# Reading a minibinder's interface with a Rha family regulator

Our starting design is an 89-residue minibinder, and its target is a Rha family transcriptional regulator from Mannheimia granulomatis, possibly just one domain of it.

Target sequence: MHTKLIQLIHIGKEQLGMDEETYRSLLRQQFGKSSSKELKENELRQLIATLQQKGAKIRLPQMRTTLTPLQRKLWAVWKSTADEATNNALNAYVVRMGIDMRWNQLNNQQATFVLETLKQWQRRLGDKYE

Starting binder: MNIDIKEVEKEAREVFKELRKIKDDEERNKLGFQLYEKYYNLVKDDEKLADEIVRLFVKVRDIYLGKAEPPYKDENGDWGPFNPPYLLQ

In silico complex, binder last:
Amino acid sequence: MHTKLIQLIHIGKEQLGMDEETYRSLLRQQFGKSSSKELKENELRQLIATLQQKGAKIRLPQMRTTLTPLQRKLWAVWKSTADEATNNALNAYVVRMGIDMRWNQLNNQQATFVLETLKQWQRRLGDKYE
Amino acid sequence: MNIDIKEVEKEAREVFKELRKIKDDEERNKLGFQLYEKYYNLVKDDEKLADEIVRLFVKVRDIYLGKAEPPYKDENGDWGPFNPPYLLQ
């Protein structure tokens, strides 16, 4: 996924006629970084959105529009555990576990790992839902 | 498949003990996750063993690399820890 997003960024850059100086300035301004290779997947998606707003005709890779059973359970446990259970907070949590993926794109072994981590956290809080 | 959970735990502990020496959090956690994936994929068709493997690796990660706590606000409105406290273990 990461490599495909970088490829899309370069396509969008060429479509806009953006030179390297302008592109590097954009990276520094928006992310404080000097290369797209330094960007995490979330930041690459934000950059793609920025290029689309400037007129680039690029599309994000096809993402699943329906959640798997494990992803639905992960979201439900997240909503019941986190005080401000936002989508962005869950994505950040997943990255901290060493998984460079959005929570709604996790495969089964990834989702199971995140889910068990949340369940152990939930037990430590002494909170019980259900 | 004949998986010995005690031998898997022994390997996991040895690997994760060495992983905590890696300074880059993302690389460290990625390598730990890769070992989990190896064993999870070996037993994914056995629901009971898969559950044991998940719990084992979450336990071992918490012991050596720190617990991954989600963000929360305490009674004073201050944010709790957002990152695993493995620097505090």

The binder's second and third helices lie against the target helix carrying Q109, F113, E116 and T117. A long binder loop continues across the target's W78, Y93, W121 and R124. The structures and binding effects described here, however plausible, are all computed and have not been measured.

Each trial is compared with the baseline, the best design up to that point. Substitutions always refer to the binder.

## Trial 1: Y36M

Let's talk about Y36M. This helix 2 tyrosine rests against the target's Q109 and F113 and hydrogen-bonds to the Q109 backbone. The substitution is predicted to hurt binding, so the baseline stands. Methionine keeps only the F113 contact, probably because it has neither the broad ring nor the hydroxyl to engage Q109.

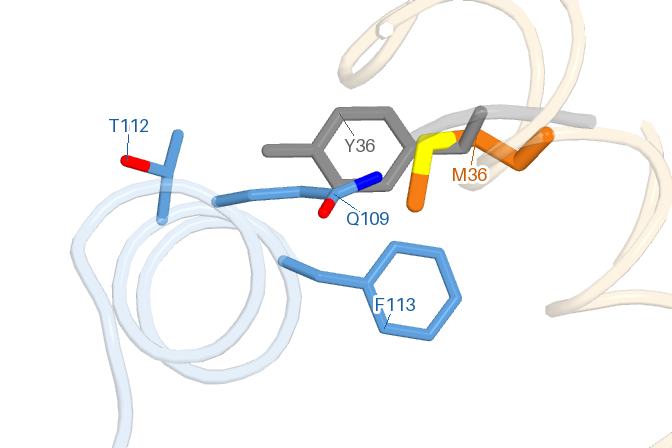
Y36M beside target Q109, T112 and F113, with the old side chain gray, the new one orange and target residues blue. These views use one predicted model apiece and draw its polar contacts as dashes; the text goes by what most predictions agree on, which may be fewer bonds.

## Trial 2: E37D

Next door, E37 only grazes the target's Q109 and Q110. What E37D does to predicted binding is reduce it, and we keep glutamate. The shorter aspartate hydrogen-bonds to Q109, and the binder's loop gains contacts while its W79 leaves target E84. These changes don't readily explain the decline.

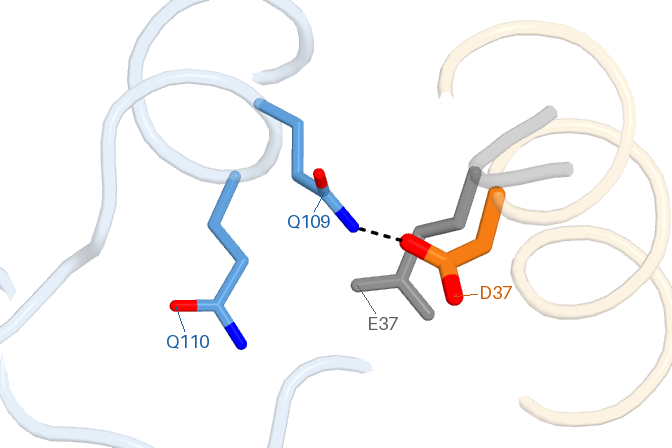
E37D with target Q109 and Q110.

## Trial 3: E26R and E69D

E26, in helix 2, forms a salt bridge with the target's K40, while E69, in the loop, leans on target W121. Together, E26R and E69D leave the binder's modelled hold tighter, and both enter the baseline.

R26 now lies against target V95, D69 pairs with target R124, and the binder's N41 hydrogen-bonds to target Q109. The new charge pair may help, but we can't divide the credit between the substitutions.

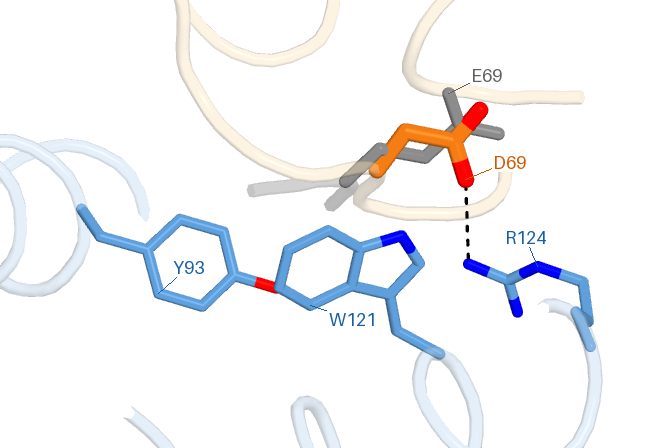
E69D with target Y93, W121 and R124.

## Trial 4: A68F

The loop residue A68 hydrogen-bonds to the target's Y93 through its backbone. With A68F introduced, predicted affinity rises, and phenylalanine is carried forward.

The bond survives, and the ring settles against target R96 and M97. The binder's P71 also gains a backbone bond with target D83. Methionine and the hydrocarbon stem of arginine offer a greasy surface, which the ring likely covers better than a methyl group can.

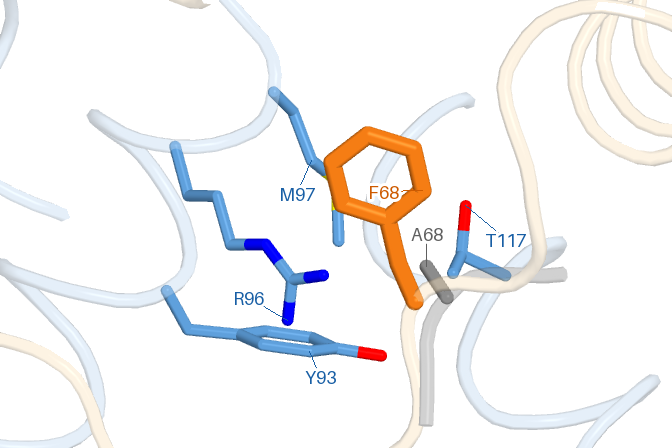
A68F with target Y93, R96, M97 and T117.

## Trial 5: V54E

V54, in helix 3, nestles against the target's T112, F113 and E116. If you make V54E, predicted binding goes down sharply, so valine stays. Glutamate adds hydrogen bonds to T112 and the F113 backbone, but it brings a negative charge close to E116. Repulsion, plus the cost of pulling a carboxylate out of water, probably outweighs those bonds.

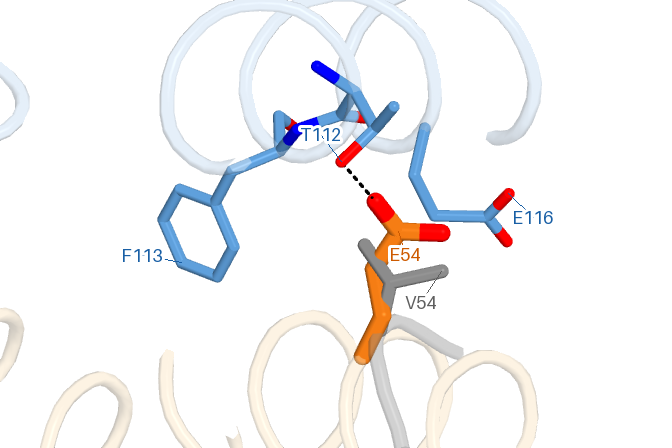
V54E with target T112, F113 and E116.

## Trial 6: K30S

Now consider K30S, which replaces a helix 2 lysine paired with the target's D100. It makes essentially no difference to predicted binding, and the baseline keeps lysine. Serine gives up the salt bridge and touches target G98. The bridge may be worth little, or new contacts in the binder's loop may compensate.

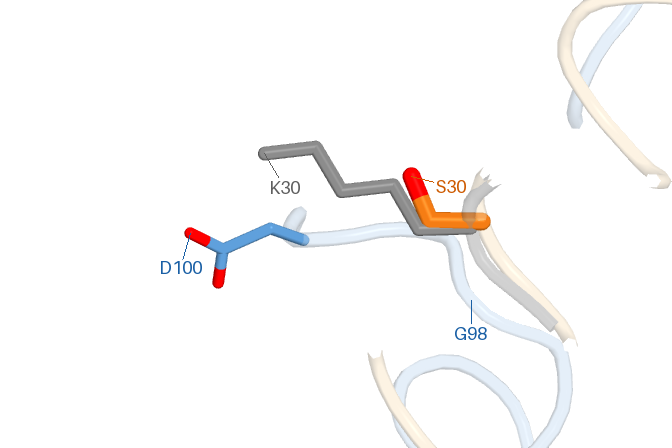
K30S with target G98 and D100.

## Trial 7: F68E

F68 covers the target's R96 and M97 while its backbone bonds to target Y93. The modelled effect of F68E is to reduce binding greatly, and we retain the ring.

Glutamate finds no lasting partner, and the binder repositions, losing helix 3 contacts with target F113, E116 and T117. Even with an arginine nearby, this spot seems to favor hydrophobic coverage over a negative charge.

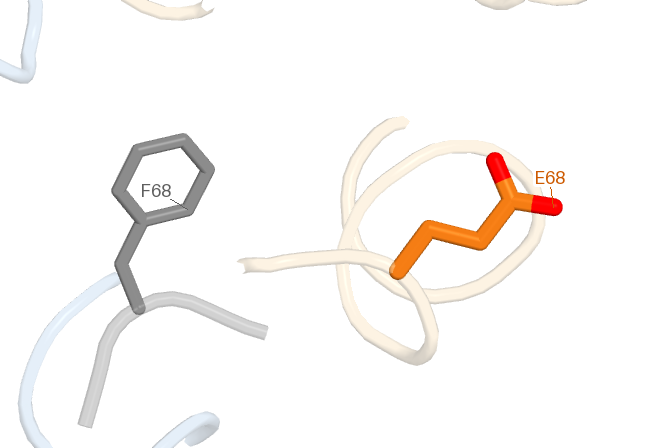
F68E, with the old binder laid onto the new pose and no target residue close enough to draw.

## Trial 8: N29E

In helix 2, N29 hydrogen-bonds to the backbone of target R96 and touches target M97. N29E leaves the predicted hold looser and is set aside. The M97 contact remains, but the bond disappears, as do some contacts made by the binder's V54 and P71. A likely reason is that asparagine's amide can donate a hydrogen bond to a backbone carbonyl, which a carboxylate cannot.

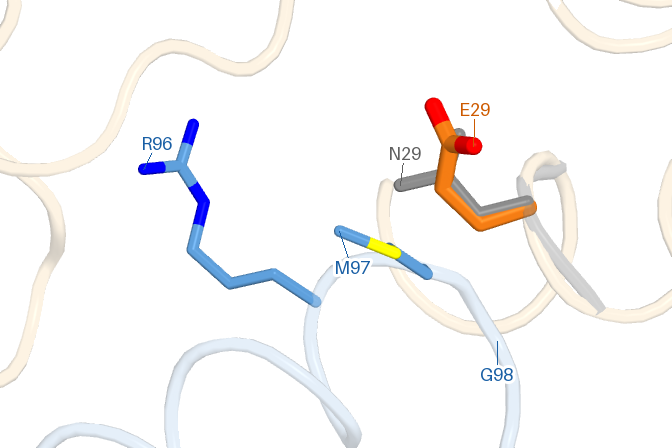
N29E with target R96, M97 and G98.

## Trial 9: F68K

F68K puts a positive charge in place of the ring lying on target R96 and M97. With it introduced, computed affinity falls, though less than with glutamate, and F68 remains. Lysine makes no consistent contact, the backbone bond to target Y93 goes, and the binder again moves. Since both charges lose ground, the missing ring is probably the shared problem.

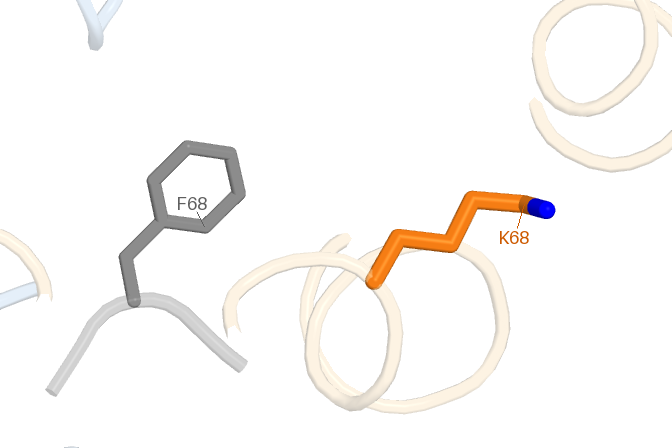
F68K, with the old binder laid onto the new pose and no target residue near enough to show.

## Trial 10: P71A and Y72F

In the loop, P71 touches the target's W78 and shares a backbone bond with target D83, while Y72 rests on target W121 and L125. If you make P71A and Y72F together, predicted binding goes down, so neither is kept.

A71 merely brushes W121, F72 has no stable contact, and the binder sits differently. Losing proline's rigidity could unsettle the loop, but the pair doesn't isolate that effect.

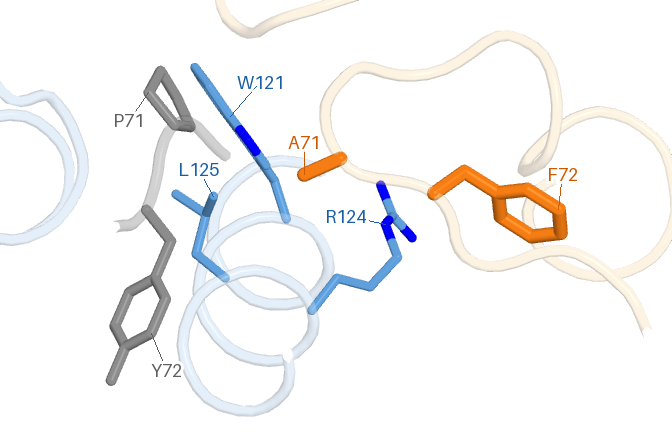
P71A and Y72F near target W121, R124 and L125, with the old binder laid onto the new pose.

## Trial 11: Y36R

Let's turn to Y36R, at the tyrosine that spans target Q109 and F113 and bonds to the Q109 backbone. It hurts predicted binding badly, and tyrosine stays.

Arginine still touches F113 and hydrogen-bonds to Q109, but no longer to its backbone. The salt bridge between binder D62 and target R124 also goes. Taken with methionine, this suggests that a flexible chain is a poor stand-in for tyrosine's ring and precisely placed hydroxyl.

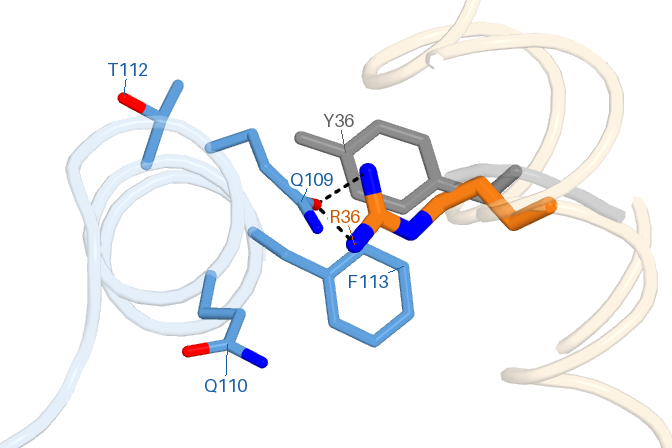
Y36R with target Q109, Q110, T112 and F113.

## Trial 12: K67H

The loop's K67 lies against the target's R124. What K67H does to predicted binding is improve it, giving us a new baseline.

Histidine keeps the contact and adds a hydrogen bond to R124, while the binder's F82 gains a backbone bond to target R96. Being mostly neutral, histidine probably makes a more comfortable neighbor for arginine than a positively charged lysine does.

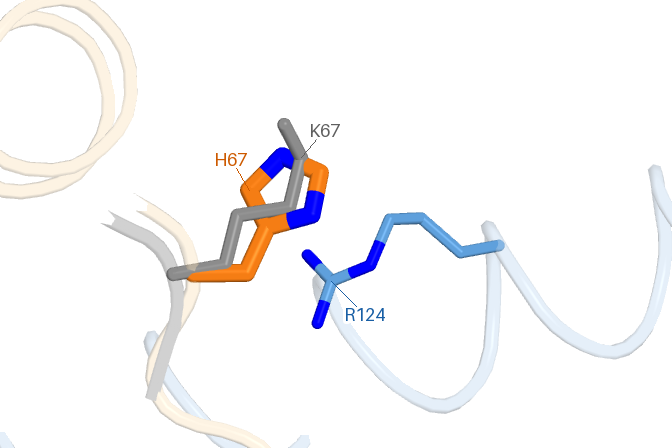
K67H with target R124.

## Trial 13: R61Y

R61, in helix 3, lies along the target's F113 and T117 and hydrogen-bonds to T117. R61Y leaves the modelled hold much looser, so arginine is retained. Tyrosine touches F113 but loses T117, and the bond from binder H67 to target R124 vanishes. Arginine's long stem and polar tip seem to suit this mixed surface better than a rigid ring.

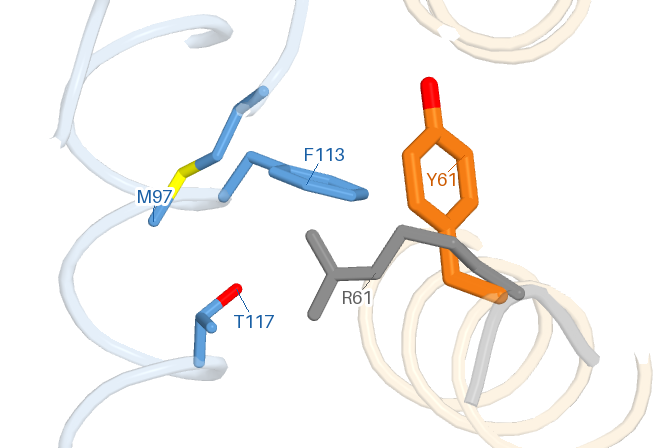
R61Y with target M97, F113 and T117.

## Trial 14: V54T and F68A

V54 sits against target T112, F113 and E116, and F68 engages target Y93, R96 and M97. With V54T and F68A introduced, predicted affinity falls steeply, and both are dropped.

Threonine keeps valine's neighbors, whereas alanine only skims the target and loses the Y93 bond. Removing the ring is the likelier cause, given trial 4, though threonine's polarity may also cost something.

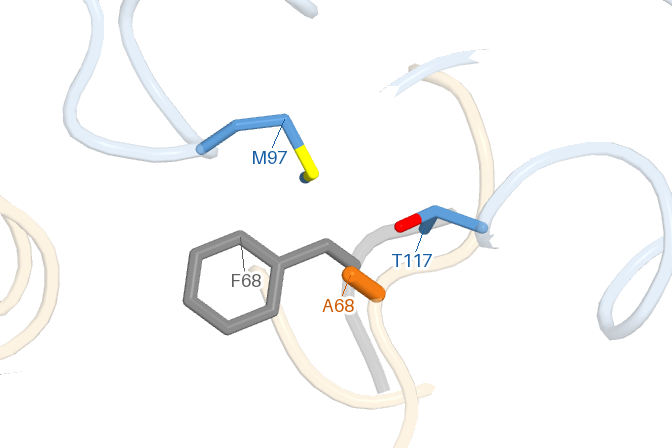
F68A near target M97 and T117, with the old binder laid onto the new pose.

## Trial 15: Y72E

In the current baseline, the loop's Y72 leans on the target's W121. If you make Y72E, predicted binding goes up, and glutamate joins the baseline.

E72 itself has no persistent target contact. The binder resettles, its P71 trading target W78 and A82 for A92, its Y40 reaching target T112, and its R26 pairing with target D100. The benefit may come from this rearrangement, but the contacts offer no direct explanation.

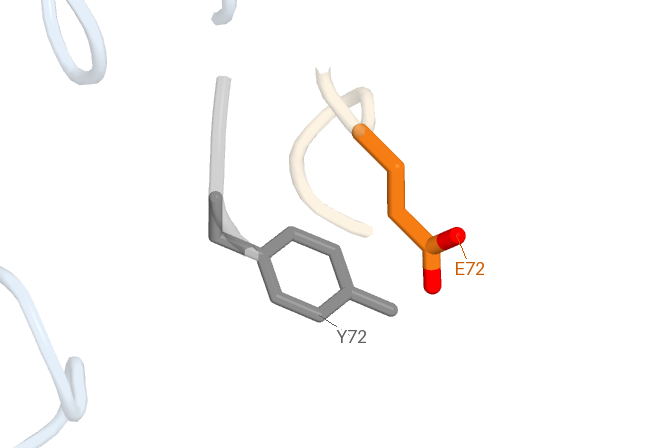
Y72E, with the old binder laid onto the new pose and no target residue within drawing range.

## Trial 16: N29D and F82I

Let's look at N29D with F82I. N29 bonds to the backbone of target R96, and the loop's F82 rests on target V95 and R96. The pair is predicted to hurt binding severely, leaving the baseline unchanged.

D29 loses the bond, echoing glutamate at this position, and I82 touches only V95. Both loosen contact with R96, which may explain the drop, but their separate shares are unknown.

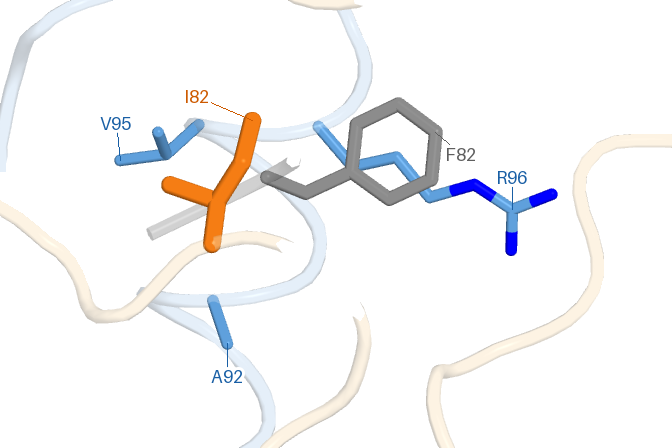
F82I with target A92, V95 and R96.

## Trial 17: D69V

The loop's D69 touches target W121, forms a salt bridge with target R124 and bonds through its backbone to target R96. What D69V does to computed binding is reduce it, so aspartate stays. Valine preserves the W121 contact and the backbone bond but cannot pair with R124, which points to the charge as the useful feature.

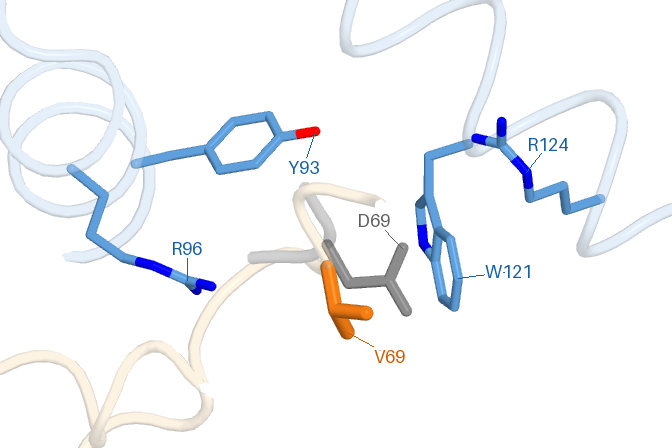
D69V with target Y93, R96, W121 and R124.

## What this target wants

The best design is the baseline from trial 15, carrying E26R, K67H, A68F, E69D and Y72E. It is predicted to bind far better than the start, with a confidently modelled interface.

Final binder: MNIDIKEVEKEAREVFKELRKIKDDRERNKLGFQLYEKYYNLVKDDEKLADEIVRLFVKVRDIYLGHFDPPEKDENGDWGPFNPPYLLQ

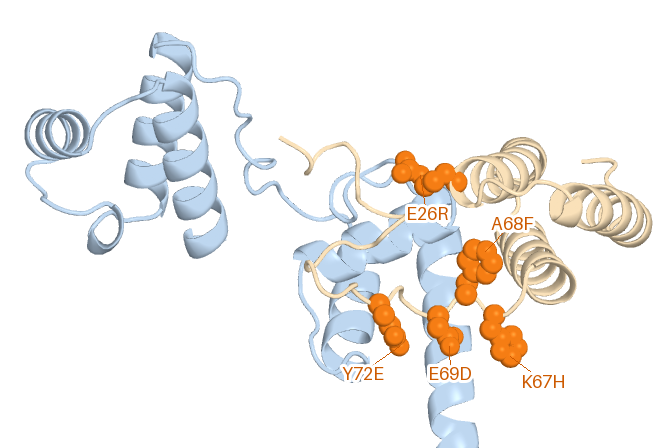
The final complex, with the target pale blue, the binder pale orange and side chains that differ from the start as orange spheres.

Along the binder's helices, the predictions favor tyrosine at 36 for target Q109 and F113, a small hydrophobic residue at 54 beside target T112 and E116, and arginine at 61 for target T117. Asparagine at 29 supplies a hydrogen bond to the target's R96 backbone. The binder's F33, V58 and D62 also make contacts, but go untested.

In the loop, the predictions favor phenylalanine at 68 over target R96 and M97, with histidine at 67 and aspartate at 69 meeting target R124. Glutamate at 72 seems to help indirectly. Evidence for the binder's R26, P71 and F82 comes only from paired substitutions.

The models disfavor acids at binder positions 29 and 54, either charge at 68, flexible replacements for Y36, tyrosine at 61 and shortening E37. An added hydrogen bond alone is no promise of better predicted binding: the side chain also has to suit the shape and charge of the surface around it.